Side-chain swaps in a nanobody against ribosomal protein eL31

The target is eL31, a protein of the large ribosomal subunit: MAPAKKGGEKKKGCFAINEVVTREYTINIHKRIHGVGFKKRAPRALKEIRKFAMKEMGTPDVRIDTRLNKAVWAKGIRNVPYRIRVRLSRKRNEDEDSPNKLYTLVTYVPVTTFKNLQTVNVDEN

The starting nanobody is: QLQLVESGGGLVQAGGSMRLSCAASRNIEDYHMGWHRQAPGKQRELVAKIIFERTEYADSVKGRFTISRDNTKNTVYLQMNSLKVEDTAVYYCAAGRGIDRVDYWGQGTQVTVSS

Computed backbone of the complex, before any changes:
Amino acid sequence: MAPAKKGGEKKKGCFAINEVVTREYTINIHKRIHGVGFKKRAPRALKEIRKFAMKEMGTPDVRIDTRLNKAVWAKGIRNVPYRIRVRLSRKRNEDEDSPNKLYTLVTYVPVTTFKNLQTVNVDEN
Amino acid sequence: QLQLVESGGGLVQAGGSMRLSCAASRNIEDYHMGWHRQAPGKQRELVAKIIFERTEYADSVKGRFTISRDNTKNTVYLQMNSLKVEDTAVYYCAAGRGIDRVDYWGQGTQVTVSS
């Protein structure tokens, strides 16, 4: 065994599992629903957004805000946006009986262009 | 806080109709709204929900019940037709800002369907 580096992995944007954090992402919906039948595209888009949030934030409890849902469905079931800007907020679960201490809220960020948009950390306000 | 108050419940004969109302304490346009029910000895179950213009119904009530909303009156309705004894339950109004989660519940209104 030949460890090239001691002191751990250099992984950008990694947060402790119990840390409250908010980040904005642009999600390529078109790529994630390629080949999905027309009558299933909007529901599948939301499923893919949920899966994205689970992976990025490490929480199984993901809550899609109704305004994000409205944005995905805005032009009907088959005409979903190619890209969508979202804010993922990992928050403490107030229900002390829940098996999950944290959840992720996914909210819609309206933008006029996706050009040069990067994944960023944001304040939770 | 969103407060929800149900009304319109009571006693009705099988085959009859009844309309439930749920008054909200503030604007509900951005909330998914729904009706749940709990029969004696059973778990609370979803009956109907509405999010913007889309509706969803439990299989047991499809074709008989209709959920609707009036955002100008901050009110959600459940029109129940062709009622059966099996529809007897406490009916709860529900609301949430997440599409899969109830954040607020009403106190419930009793619906009793007699044969």

Residues are numbered sequentially along each chain, not by an antibody scheme. All structures and outcomes here are computed predictions, and none has been measured at the bench.

The site on the target runs from a strand bearing Asp61, Arg63 and Ile64, through the loop residue Asp65, into a helical stretch bearing Thr66, Arg67, Asn69, Lys70 and Trp73. Its helical residues Leu46 and Arg50 lie alongside. The nanobody's CDR3 makes backbone hydrogen bonds with target Ile64 and Thr66, while CDR1 and CDR2 meet the helical stretch. Each variant is compared with the current lead, initially the starting nanobody.

Swapping CDR3 Arg101 to Tyr is predicted to boost binding. Both side chains rest against target Arg63, but arginine brings two positive charges together. Tyrosine probably helps by keeping the contact without the repulsion. This variant becomes the current lead.

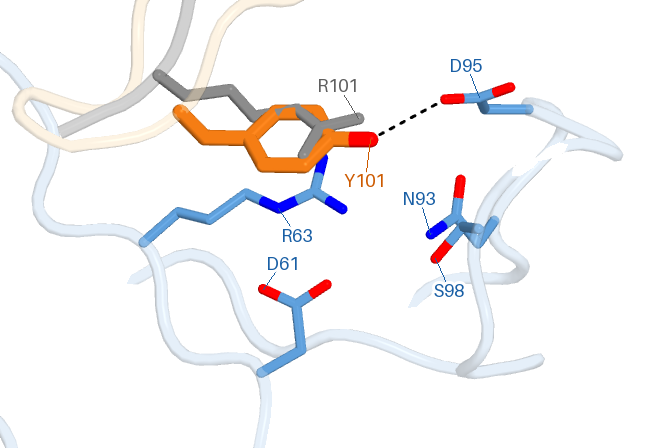
Arg101 to Tyr, with the old side chain gray, the new one orange, and target residues including Asp61 and Arg63 blue. These views use one predicted model apiece and draw its polar contacts as dashes; the description keeps to bonds found in a majority of the models.

Changing CDR3 Arg97 to Gln sharply diminishes predicted binding. The arginine forms a salt bridge with target Asp65 and a backbone hydrogen bond with Thr66, despite lying near the target's positive Arg67. Neutral glutamine cannot form that bridge, which may matter, but the variant has no reliable modelled placement to inspect.

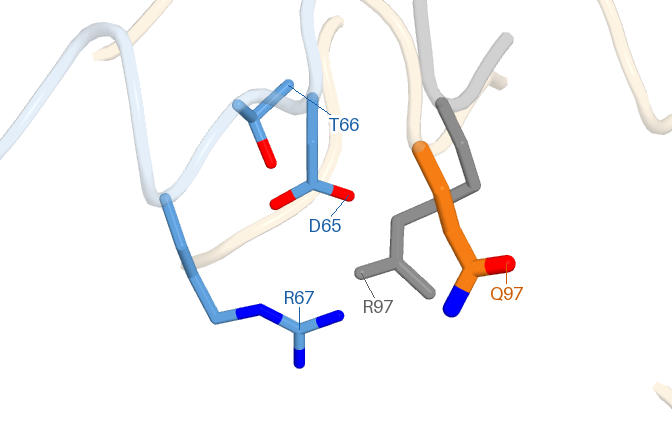
Arg97 to Gln beside target Asp65, Thr66 and Arg67.

In CDR2, Arg54 to Tyr is predicted to diminish binding greatly. Arginine lies against target Trp73, where a positive side chain can interact favorably with the aromatic ring. Tyrosine may forfeit that attraction, though its own contacts are too uncertain to describe.

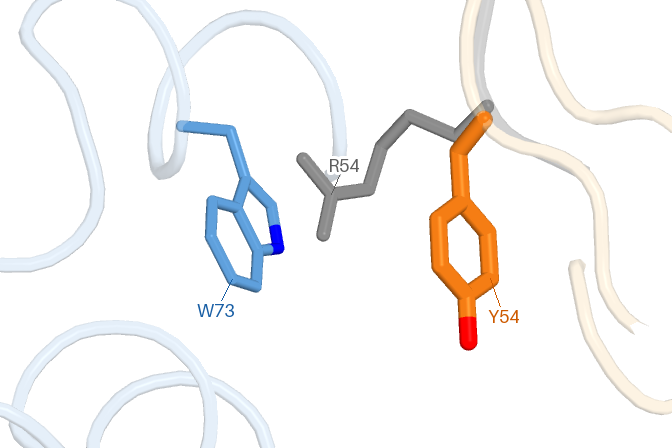
Arg54 to Tyr near target Trp73, overlaid on the lead's pose.

Combining Gly96 to Ile with Arg97 to His in CDR3 causes a steep drop in predicted binding. In the lead, the glycine only grazes target Thr66 and the arginine pairs with Asp65. The variant cannot be placed with confidence, and added bulk, lost charge or both could be responsible.

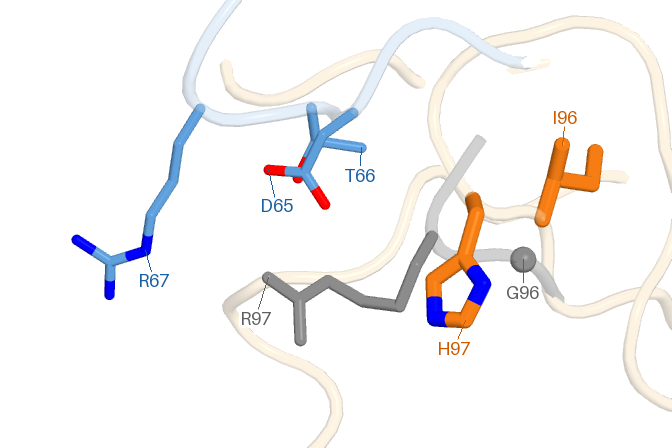
Gly96 to Ile and Arg97 to His near target Asp65, Thr66 and Arg67, overlaid on the lead's pose.

Arg97 to Asn, on its own, is predicted to diminish binding severely. Like glutamine, asparagine offers no charge to pair with target Asp65, and again no dependable bound structure emerges.

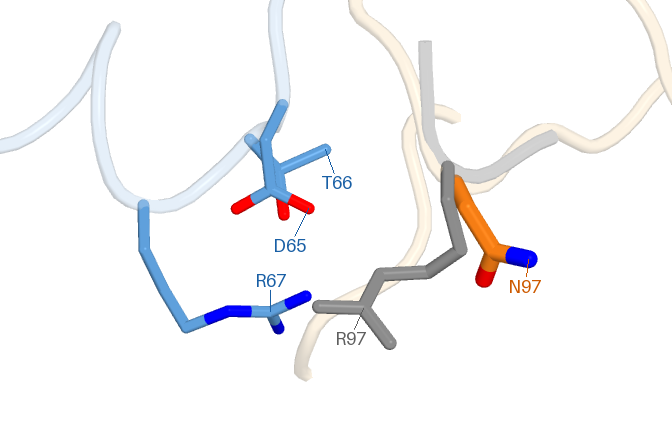
Arg97 to Asn beside target Asp65, Thr66 and Arg67.

One residue along, Gly98 to Thr is predicted to boost binding strongly. Glycine hardly reaches target Arg63 and Ile64, whereas threonine sits against both. Nanobody Asp100 also gains contact with target Arg63 and a hydrogen bond to the Ile64 backbone, and nanobody Asp30 settles against target Arg67. The branched side chain plausibly fills a gap and steadies CDR3. Thr98 joins Tyr101 in the current lead.

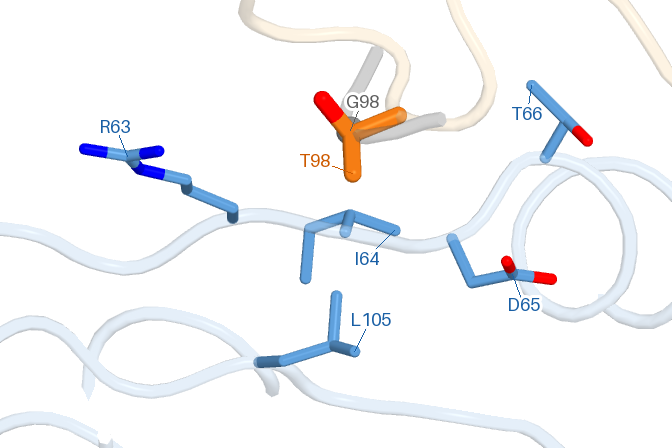
Gly98 to Thr with target residues including Arg63 and Ile64.

Swapping CDR2 Phe52 to Gln leaves predicted binding about level. The ring leans on target Thr66 and Lys70. Glutamine keeps the Lys70 contact and hydrogen bonds to target Asn69 and the Thr66 backbone, so polar bonds seem to offset the lost packing. The lead keeps Phe52.

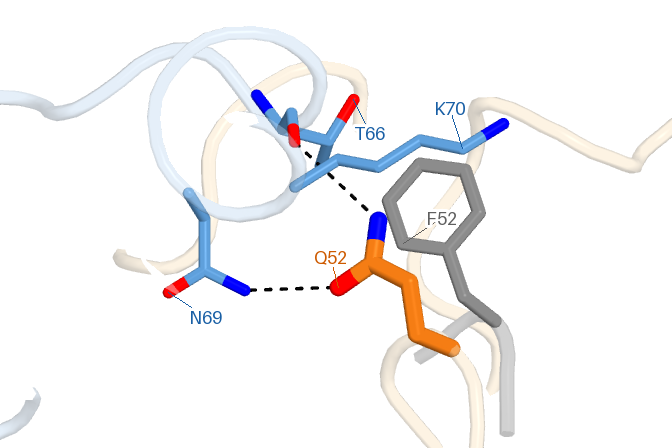
Phe52 to Gln among target Thr66, Asn69 and Lys70.

Together, Arg54 to Asn and Arg97 to Lys are predicted to diminish binding. Asparagine still touches target Trp73, and lysine keeps the backbone bond to Thr66, but the bridge to Asp65 disappears. A new salt bridge from nanobody Asp30 to target Lys70 apparently fails to compensate, and neither swap can be blamed alone.

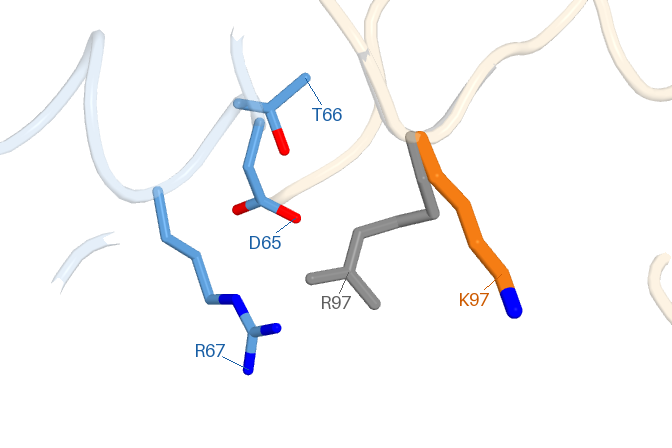
Arg97 to Lys beside target Asp65, Thr66 and Arg67.

With Arg97 to Thr, predicted binding is essentially unchanged. Threonine loses the bridge to target Asp65, but keeps the backbone pairing with Thr66, adds another hydrogen bond there and avoids the like charge near Arg67. The bridge thus looks dispensable here. Glutamine and asparagine were tried before Thr98 arrived, so either the side chain or the surrounding loop could explain the contrast. Arg97 stays.

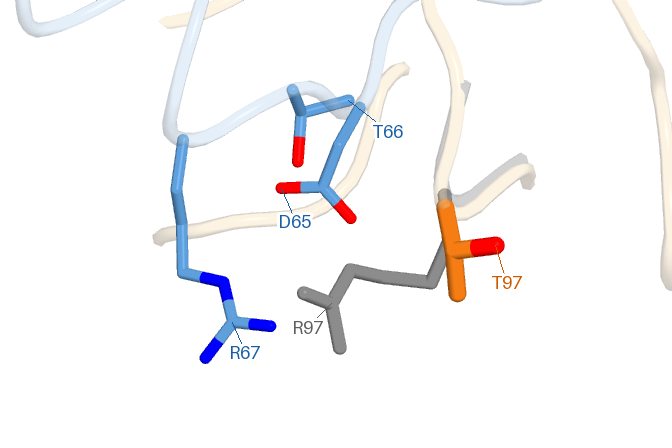
Arg97 to Thr beside target Asp65, Thr66 and Arg67.

Changing Thr98 to Asn diminishes predicted binding. Asparagine reaches target Arg63 but not Ile64, and nanobody Asp100 loses its contacts with both. This suggests that threonine's compact, branched shape helps seat the loop on the strand.

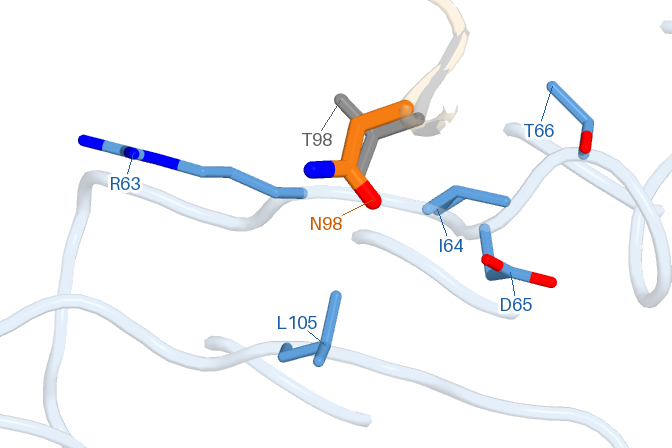
Thr98 to Asn with target residues including Arg63 and Ile64.

Pairing Asp100 to Trp with Tyr101 to Arg in CDR3 is predicted to boost binding. Tryptophan gives up aspartate's contacts, including a salt bridge with target Arg50, and lies across target Leu46, Arg50 and Ile64. Nanobody Ile99 now reaches Leu46 too. Arginine loses tyrosine's hydrogen bond to target Asp61 and restores the like charge near Arg63. Since tyrosine fared better earlier, the added nonpolar packing is the likelier cause, although no variant isolates it. Both swaps pass into the current lead.

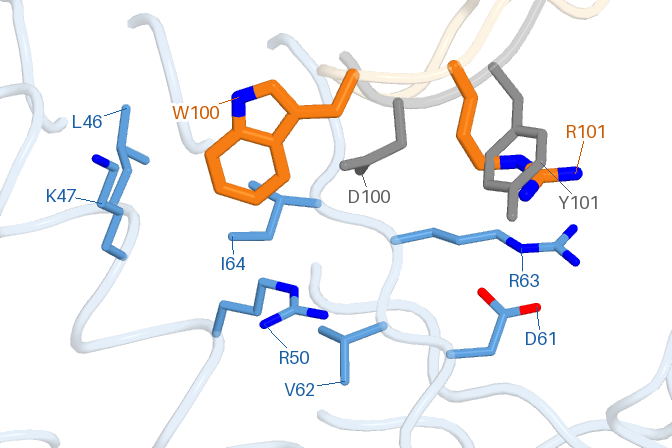
Asp100 to Trp and Tyr101 to Arg near target Leu46, Arg50, Asp61, Arg63 and Ile64.

Swapping CDR3 Ile99 to Tyr is predicted to diminish binding steeply. Isoleucine nestles among target Leu46, Ile64, Thr66 and Asn69, while tyrosine retains only the packing and backbone bond with Ile64. Nanobody Arg54 gains a hydrogen bond to target Asn69, but the long, flat ring seems a poor match for this space.

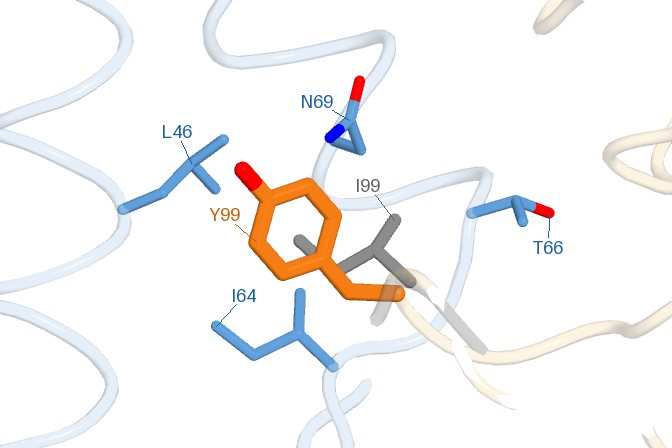
Ile99 to Tyr among target Leu46, Ile64, Thr66 and Asn69.

Arg54 to Tyr, now made in the current lead, diminishes predicted binding. This time tyrosine is seen resting on target Trp73, just as arginine does. Contact alone does not explain the loss, though the missing positive charge might.

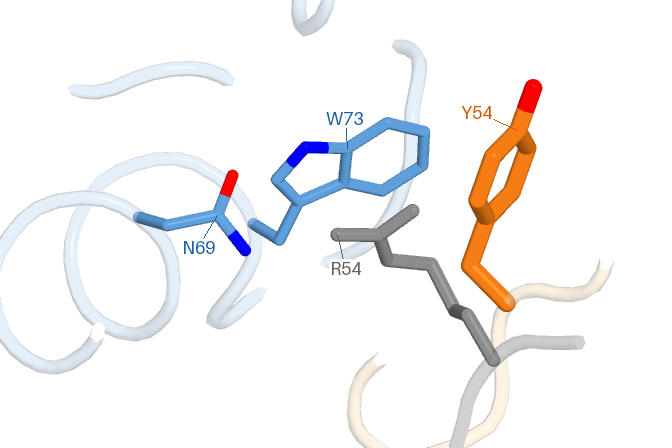
Arg54 to Tyr near target Asn69 and Trp73.

A variant carrying Phe52 to Leu and Trp100 to Gln is predicted to diminish binding. Leucine keeps target Lys70 but loses Thr66, and neighboring nanobody Ile51 loses touch with target Thr66 and Asn69. Glutamine contacts target Arg63 and Ile64 and bonds to the latter's backbone, but leaves Leu46 and Arg50. Thinner packing in either loop could account for the result.

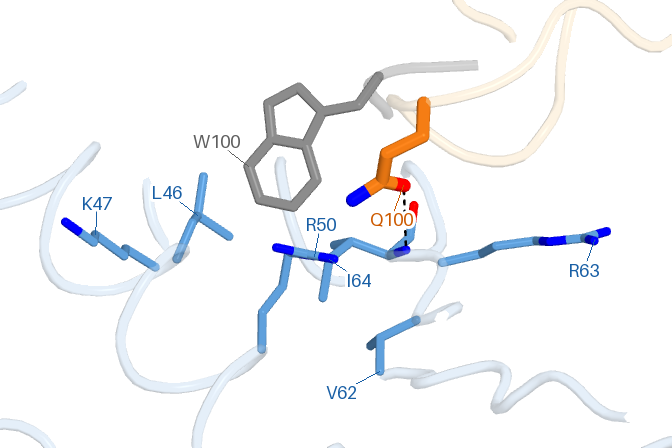
Trp100 to Gln near target Leu46, Arg50, Arg63 and Ile64.

When CDR1 His32 to Pro accompanies Arg54 to Tyr, predicted binding falls sharply. In the lead, histidine merely brushes target Thr66 and arginine meets Trp73. Proline might distort the backbone and compound the tyrosine's cost, but the complex is too uncertain to tell.

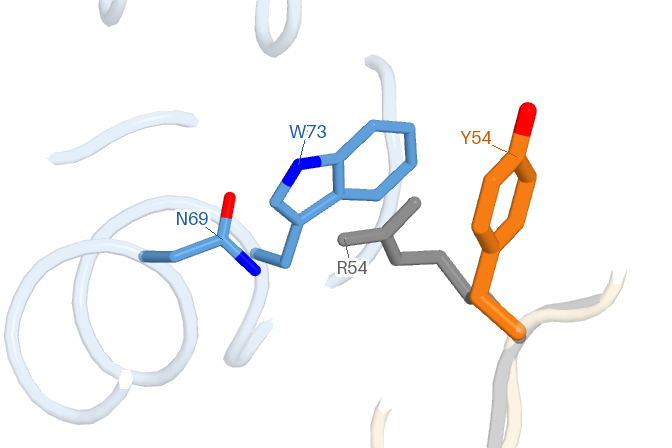
Arg54 to Tyr near target Asn69 and Trp73, overlaid on the lead's pose.

Arg54 to Tyr with Arg97 to Lys is predicted to diminish binding greatly. Tyrosine loses target Trp73 and finds no stable partner. Lysine keeps the backbone pairing with target Thr66 and stays near positive Arg67, but loses the Asp65 bridge and a further hydrogen bond to Thr66. The losses in the two loops may add up.

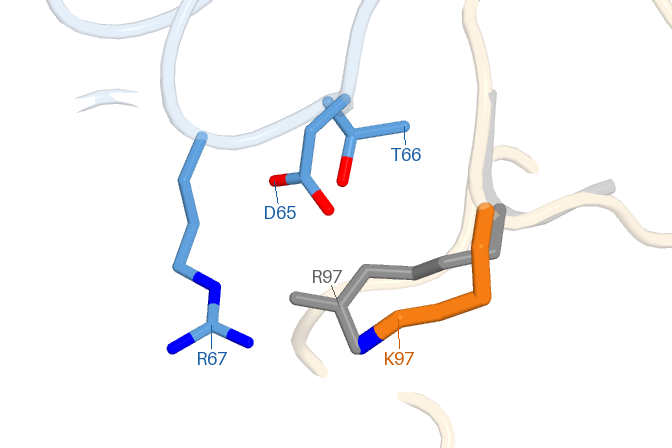
Arg97 to Lys beside target Asp65, Thr66 and Arg67.

Arg101 to Lys makes no appreciable difference to predicted binding. Both side chains rest on target Arg63 and put a positive charge near it, so the chemistry changes little. The lead keeps Arg101.

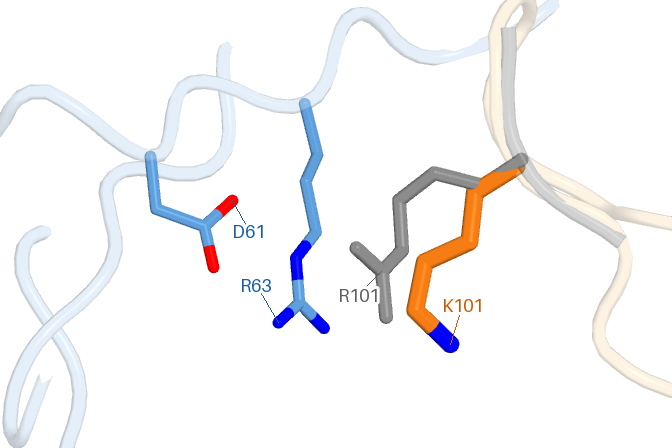
Arg101 to Lys near target Asp61 and Arg63.

The best design overall carries Gly98 to Thr and Asp100 to Trp, with position 101 back at arginine, and is predicted to bind far better than the start. Its sequence is: QLQLVESGGGLVQAGGSMRLSCAASRNIEDYHMGWHRQAPGKQRELVAKIIFERTEYADSVKGRFTISRDNTKNTVYLQMNSLKVEDTAVYYCAAGRTIWRVDYWGQGTQVTVSS

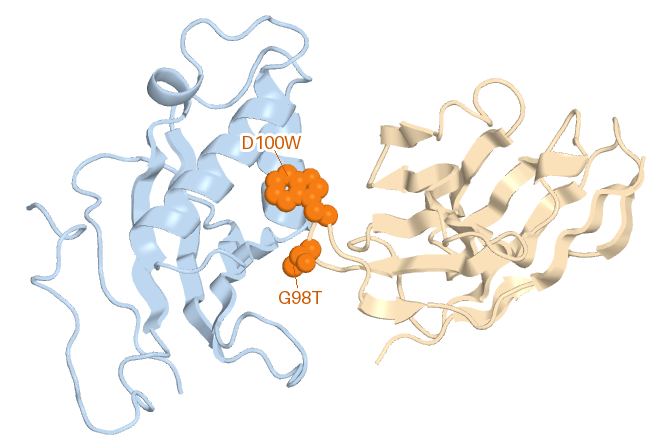
The final complex, with the target pale blue, the nanobody pale orange, and its Thr98 and Trp100 side chains as orange spheres.

Against this target, the predictions favor a CDR3 that pairs its backbone with target Ile64 and Thr66 and covers the surface around Leu46 and Ile64. In the nanobody, that means compact, branched threonine at 98, aliphatic isoleucine at 99 and, on the evidence of paired swaps, a broad tryptophan ring at 100. Position 97 accepts arginine or, with Thr98 present, threonine. Position 101 tolerates a positive charge, though neutral tyrosine does better in the one direct comparison. In CDR2, the predictions prefer Arg54 against target Trp73 and allow phenylalanine or glutamine at 52. They argue against tyrosine at 54 or 99, glycine or asparagine at 98, and glutamine or asparagine at 97, at least while 98 is glycine.